# Minibinder design against a LexA family protein

A tryptophan on one of the target's strands marks the site, with a tyrosine, a hydrophobic patch and charged side chains around it. The target was a LexA family protein from Gammaproteobacteria, possibly a single domain, and the binder was a helical protein of 73 residues. All structures and binding effects here were computed, not measured, and may be mistaken.

Target sequence: MRNPHLLAPPPKEPPSPILALPVVSCGFPSPAEEFSEPQPSLDSIAIQRPAATYLLRAGGDSMIGAGIYPDDVLVVDRSLTAKHYDIVIAVVDGEMTCKRLLIEGSTVVLHSENPAYPDIRLKSGSELSIWGVCAFNLHCLTRLSRR

Starting binder: MLEEIRELMRFDKSLTKEDLKGPDGKMFRVMMRMLRRMIREGEPDEEIQQVINVLRMIKRDIEREREERRRRQ

Predicted starting complex, target first:
């Protein structure tokens, strides 16, 4: 399903770099004496392996068809082994990118979930390094102007 | 912030061929290029600090990998 709010054509340039964010703890404190029950936190939902989890900001709209919009926060789990159809953070020829991984026999394709963007087909001599697997994305549904 | 940037720049120069074979070394190099561009273009300090924090986490991962390599030798 296409995003009906695209106001300008996507750029034809290479994919925008993903802005990095520090690891953010979204949970409430769980002091032993405050309550008899722990409070739930976003960390308990989205961060299954905190030591292997990074939060990165999506920089472009090449994955909008997968529900990843600009400025979304990607929950990247570096403990996962990338499989066919996973959304990955990869470094290709010195550039960071977020794409869907397609493994077709011996061919690897980094696929954009936006028809305005071409696939990245990995040729002989291209360097691919998969850095992590995107497990969740956090898409803000309100306007939060106080930060 | 300035001292953190200097530390990261020194670490960038210290990366070995072994470090750069793995995804952490490659990612560190890419994000250092992003950091240098953000500083050059005068991006907000808060945005720059966020990139610094991720780079420091990746640096610790690389340091852990270096230690593991030394223990296996």
């Amino acid at each position: 399903m296409r995003n009906p709010h695209l106001l300008a054509p996507p750029p034809k340039e290479p994919p925008s770099p993903i802005l990095a964010l520090p690891v953010v703890s979204c949970g409430f404190p769980s002091p032993a004496e405050e309550f008899s029950e722990p409070q739930p936190s976003l960390d308990s939902i989205a961060i299954q392996r905190p030591a292997a989890t990074y939060l990165l900001r999506a920089g472009g709209d090449s994955m909008i068809g997968a529900g990843i919009y600009p400025d979304d926060v990607l929950v990247v789990d570096r403990s996962l082994t990338a499989k066919h159809y996973d959304i990955v953070i990869a470094v290709v020829d010195g550039e960071m990118t977020c794409k869907r991984l397609l493994i077709e026999g011996s061919t690897v394709v980094l696929h954009s979930e936006n028809p305005a963007y071409p696939d990245i087909r990995l040729k002989s001599g291209s360097e691919l390094s998969i850095w992590g697997v995107c497990a969740f994305n956090l898409h803000c549904l309100t306007r939060l102007s106080r930060r | 912030m300035l001292e953190e940037i200097r530390e990261l720049m020194r670490f960038d120069k210290s990366l070995t061929k072994e470090d750069l074979k793995g995804p952490d070394g490659k990612m560190f190099r890419v994000m250092m290029r992003m950091l240098r561009r953000m500083i050059r273009e005068g991006e907000p300090d808060e945005e720059i600090q966020q990139v610094i924090n991720v780079l420091r986490m990746i640096k610790r991962d690389i340091e852990r990998e270096r230690e593991e390599r030394r223990r296996r030798q």

Binder helices 3 and 4 faced the site. Each mutant was compared with the parent, meaning the best design up to that point.

1. V30A shortened a helix 3 valine that lay against target V91, G94 and M96. The variant was annotated as affinity-enhancing in the prediction and became the parent. The pose shifted, A30 kept contact with V91, and binder M34 reached target M96. The smaller side chain probably let the helix settle differently on the patch.

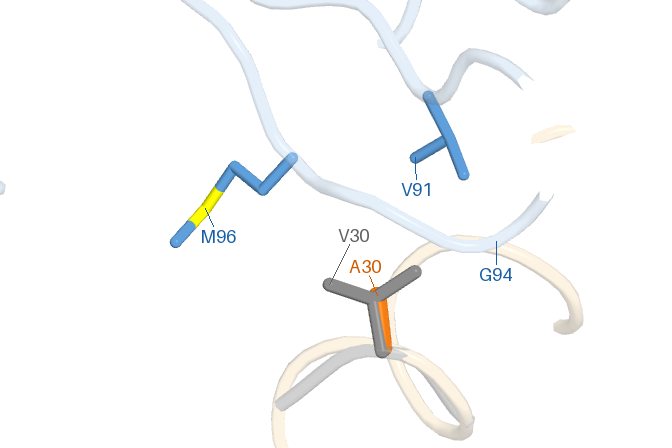
V30A beside target V91, G94 and M96, with the old binder laid onto the new pose, the old side chain gray, the new one orange and target residues blue. The close-ups each come from a single predicted structure, whose polar contacts are dashed; some don't hold up in repeat predictions, and the text doesn't count them.

2. D24W replaced a helix 3 aspartate that formed a salt bridge with target R78 and a hydrogen bond with W131. This form was predicted to grip the target far less tightly and was dropped. No reliable pose emerged, but an indole probably could neither fit the space nor accept the hydrogen bond.

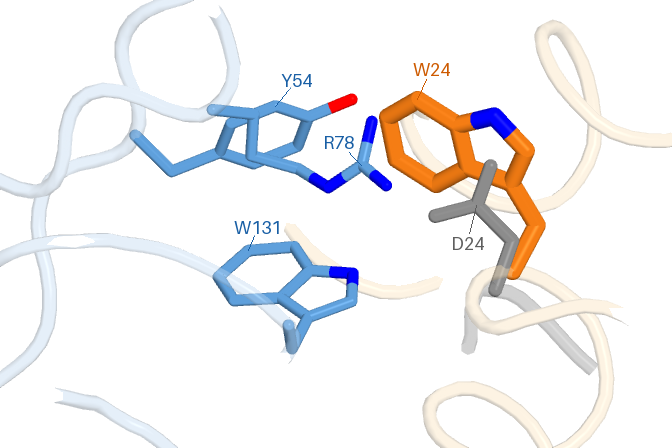
D24W with target Y54, R78 and W131.

3. G22S+M27Y changed a loop glycine with no lasting target contact and a helix 3 methionine nestled against target I89, V91, M96 and W131. With both included, the binder was expected to underperform the parent badly, so neither was kept. Its placement was uncertain. Tyrosine may have been too bulky for the patch, or the loop may have needed glycine's flexibility.

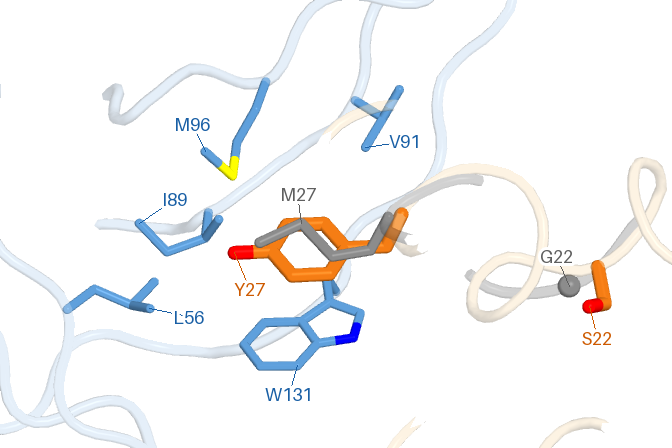
G22S+M27Y with target L56, I89, V91, M96 and W131.

4. K26L+I58A altered a helix 3 lysine that touched target V91 and S129 and paired with E127, and a helix 4 isoleucine resting on target Y54 and W131. Modelled interaction with the target was strongly disfavoured, and the parent stayed. L26 touched only V91, while A58 made just a backbone hydrogen bond to Y54. Binder D24 lost its bond to W131, and M34 left M96. Lost aromatic packing was a plausible cause, though the substitutions were not separated.

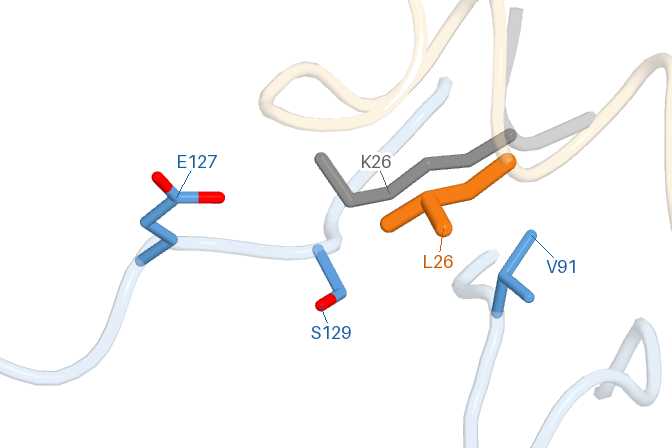
K26L with target V91, E127 and S129.

5. Q50L+I58E changed a helix 4 glutamine that grazed target R57, along with the isoleucine on target Y54 and W131. The binder's predicted hold was weaker, and the pair was discarded. L50 still only grazed R57. E58 hydrogen-bonded to both aromatics, touched W131 and paired with target R78. Binder E47 gained a salt bridge to target R57, but D24 lost its bond to W131. Burying a charge between the rings may have cost more than the new bonds returned.

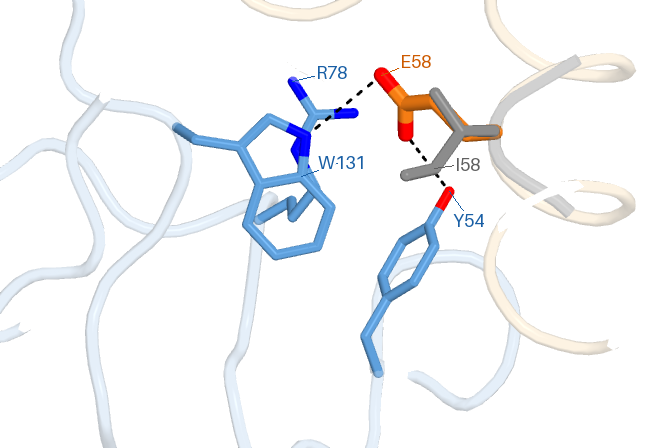
I58E with target Y54, R78 and W131.

6. Q50E put an acid in place of the same glutamine at the edge of target R57. The mutant was scored as affinity-enhancing in the model and became the parent. E50 formed salt bridges with target R57 and R146, although binder K26 lost its pairing with E127. Matching the charge of these arginines was the likely benefit.

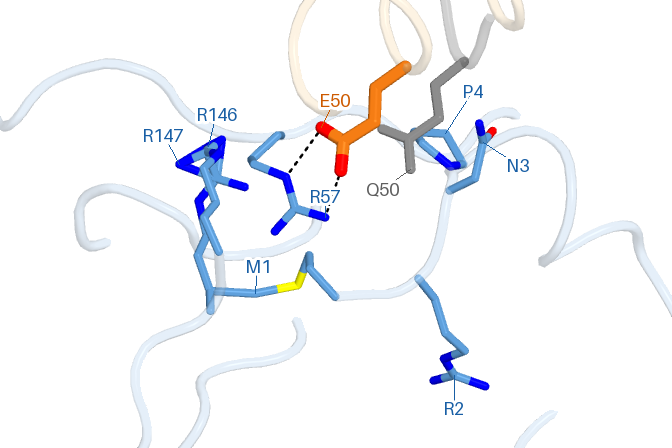
Q50E with target R57, R146, R147 and the N-terminal residues M1 to P4.

7. R37T+R60K replaced a helix 3 arginine that brushed target E95 and a helix 4 arginine with no steady contact. This form was predicted to grip about as tightly as the parent, which was retained. Neither new residue engaged the target, suggesting that both positions were peripheral.

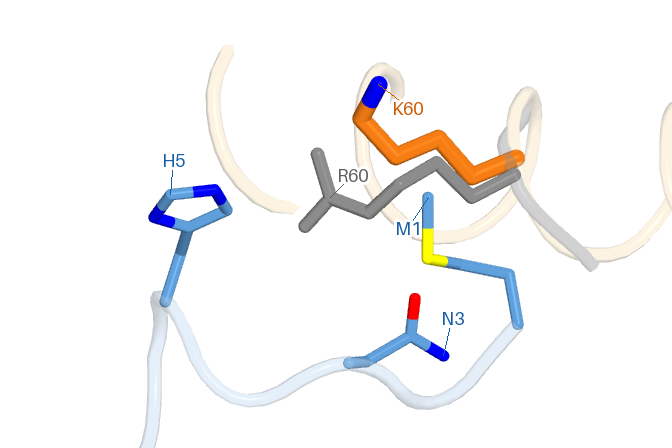
R60K with target M1, N3 and H5.

8. A30G+Q49T removed the methyl group lying against target V91 and E95 and changed a helix 4 glutamine that had no stable contact. With this pair, the binder was expected to underperform the parent, and it was set aside. G30 only skimmed target G94 and M96, and T49 stayed unengaged. Glycine probably gave up useful packing, and both new residues could have weakened their helices.

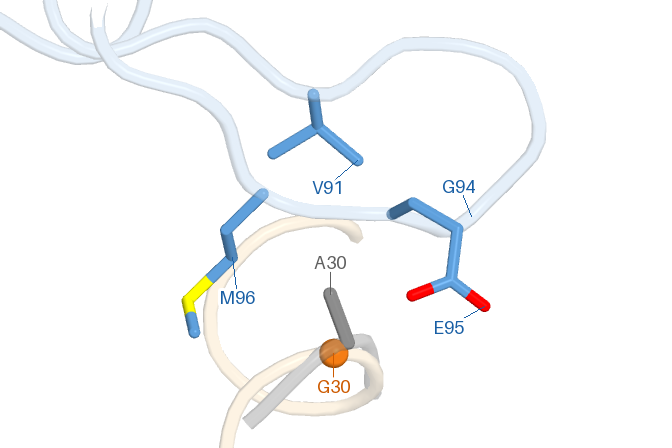
A30G with target V91, G94, E95 and M96.

9. D24N+M57R changed the aspartate bound to target R78 and W131 and a helix 4 methionine lying on target Y54. Interaction was computed to be favoured, and both were carried forward. N24 hydrogen-bonded to R78 and W131. Binder R57 kept the Y54 packing and added hydrogen bonds to the backbone of target P50, A51 and T53, while binder D61 lost its salt bridge with R78. Arginine's reach to the backbone could explain the gain, but neither substitution was tried alone.

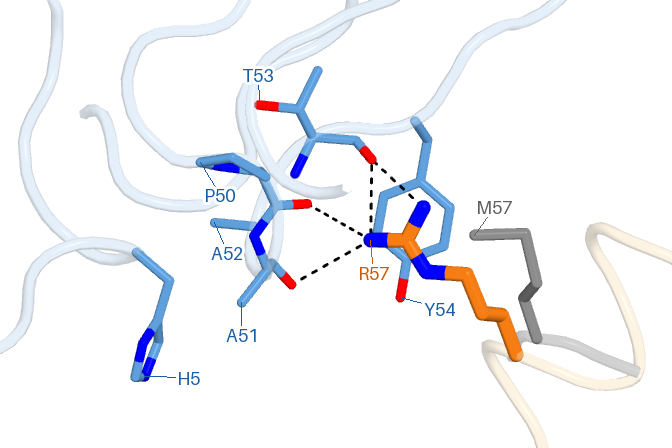
M57R with target H5 and P50 to Y54.

10. E46G+E47D altered two helix 4 glutamates, the first just reaching target R147 and the second without a steady partner. The modelled hold was essentially unchanged, so the parent stood. G46 made no lasting contact, and D47 paired with target R146. That bridge may have added little because binder E50 already engaged the same arginine.

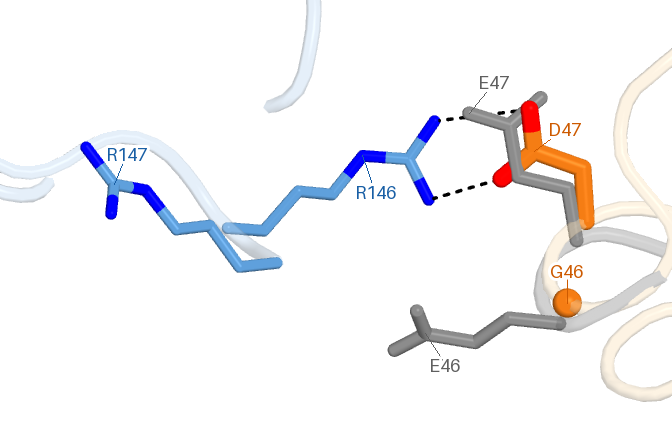
E46G+E47D with target R146 and R147.

11. V54W+D61L replaced two helix 4 residues, a valine against target Y54 and L56 and an aspartate hydrogen-bonded to Y54. The variant was predicted to be sharply affinity-lowering and was dropped. W54 spread over target Y54, L55, L56 and W131 and bonded to the L55 backbone, while L61 merely leaned on Y54. Binder M27 lost target I89, and binder R57 lost its bond to A51. Crowding by tryptophan, loss of the aspartate's hydrogen bond, or both could have been responsible.

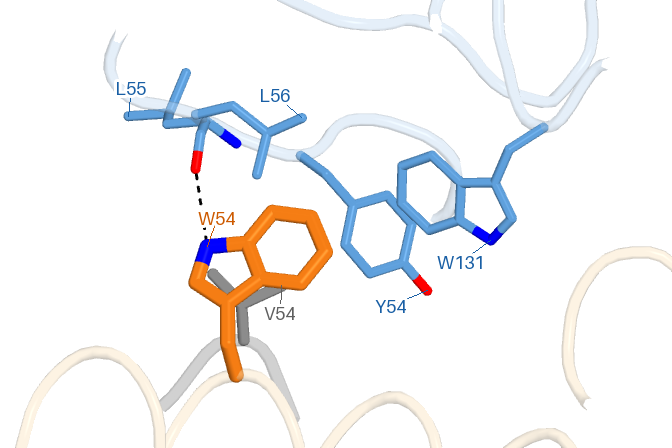
V54W with target Y54, L55, L56 and W131.

12. R33K exchanged a helix 3 arginine that lay on target G94, bonded to its backbone and paired with E95. This form was expected to grip about as tightly as the parent and was not adopted. K33 kept only the salt bridge, so positive charge seemed sufficient here.

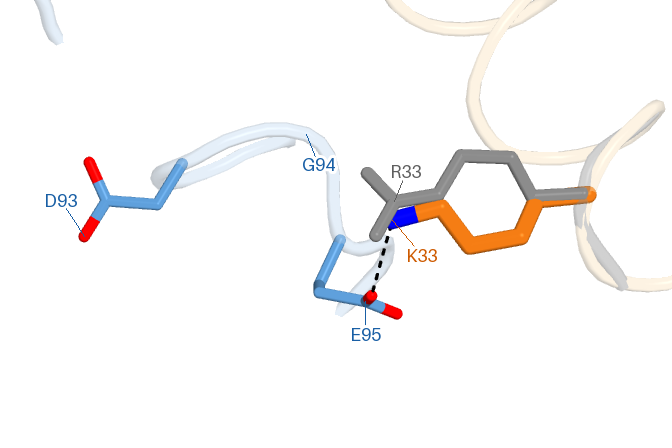
R33K with target D93, G94 and E95.

13. M27I+E46D changed the methionine on target I89, V91, M96 and W131 and the glutamate grazing target R147. With both included, the binder was predicted to track the parent closely, and neither was kept. I27 held all those contacts except I89, and D46 had no steady partner. Binder M31 gained target M96, while V54 lost target Y54. The patch apparently tolerated another aliphatic side chain of similar size.

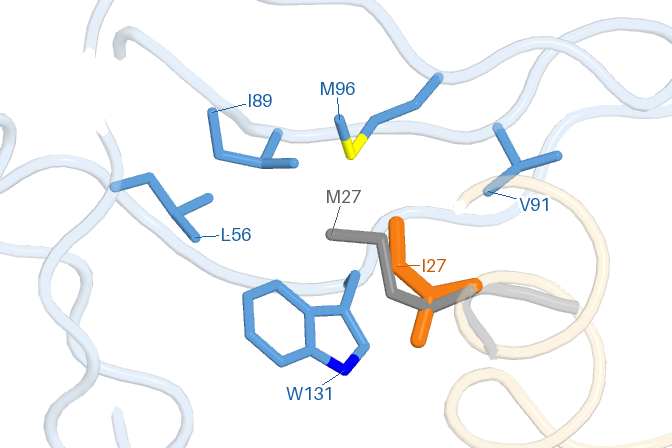
M27I with target L56, I89, V91, M96 and W131.

14. K26I replaced the lysine lying along target V91 and S129. Computed interaction was largely unaffected, and the parent remained. I26 touched the same residues, although binder M27 lost I89 and V91. The lysine's charge appeared dispensable in this parent.

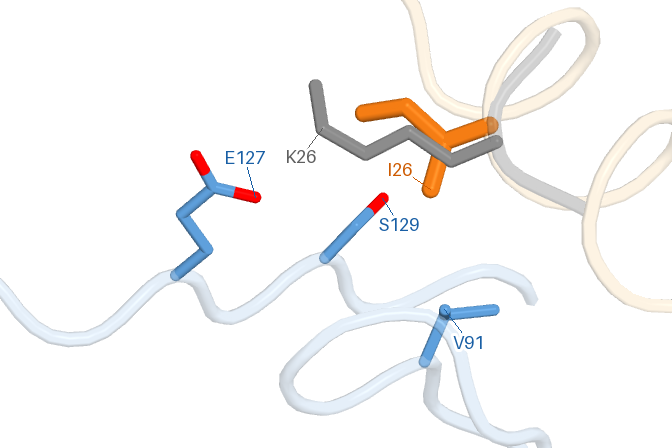
K26I with target V91, E127 and S129.

15. K26R+E46G changed that lysine on target V91 and S129 again, together with the glutamate near target R147. The predicted hold was about the same, so the pair was not taken forward. R26 touched V91 and paired with target E127, while G46 made no steady contact. A salt bridge at this probably exposed edge seemed to be worth little.

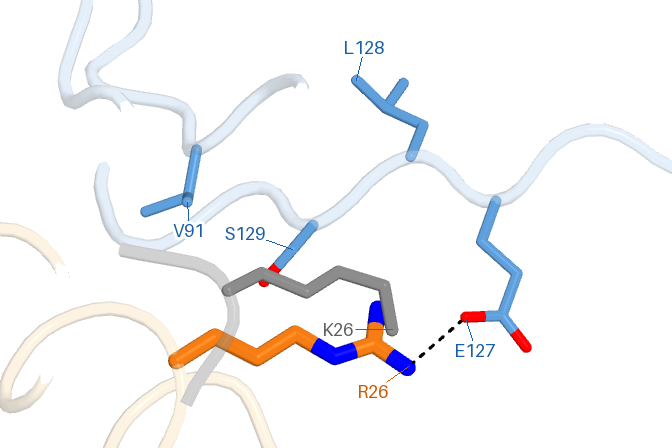
K26R with target V91, E127, L128 and S129.

16. I58L+R72N changed the isoleucine on target Y54 and W131 and an arginine near the end of helix 4 with no steady contact. The variant was annotated as affinity-enhancing in the prediction and became the parent. L58 lay on the same aromatics, N72 stayed unengaged, and binder K26 lost target V91. The contacts did not explain the gain, though leucine may have suited the rings or the helix better.

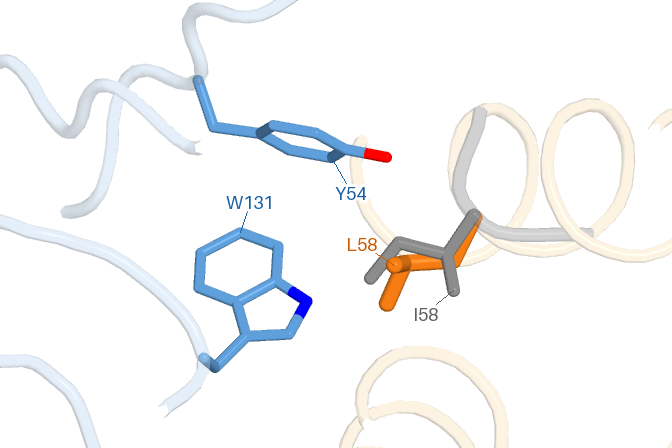
I58L with target Y54 and W131.

The best design overall carried D24N+V30A+Q50E+M57R+I58L+R72N. It was predicted to bind far better than the starting binder, with a confidently modelled interface.

Final binder: MLEEIRELMRFDKSLTKEDLKGPNGKMFRAMMRMLRRMIREGEPDEEIQEVINVLRRLKRDIEREREERRRNQ

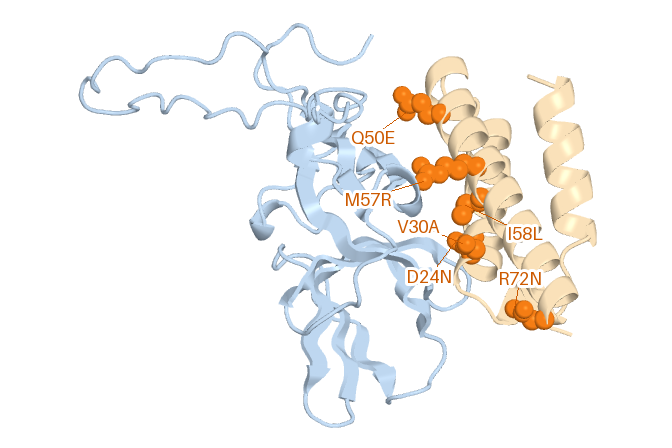
The final complex, with the target pale blue, the binder pale orange and side chains that differ from the start as orange spheres.

The predictions favoured moderate-sized nonpolar side chains over the target's hydrophobic surface. Binder P23 sat on target W131, methionine or isoleucine at 27 covered the neighbouring patch, and M34 met target M96. On helix 4, V54 lay on target Y54 and L56, and leucine at 58 covered target Y54 and W131. Position 30 did best with alanine against target V91.

Around this core, the favoured binder had a small hydrogen-bonding residue at 24 for target W131 and an acid at 50 for target R57 and R146. It also had arginine at 57 for the backbone of target P50, A51 and T53, a positive residue at 33 near target E95, and aspartate at 61 for target Y54. Binder positions 26, 37, 46, 47 and 60 tolerated changes.

The predictions argued against tryptophan at binder position 24. With less certainty, because these came in pairs, they also disfavoured large aromatics at 27 or 54, glycine at 30, alanine or glutamate at 58, and leucine at 61.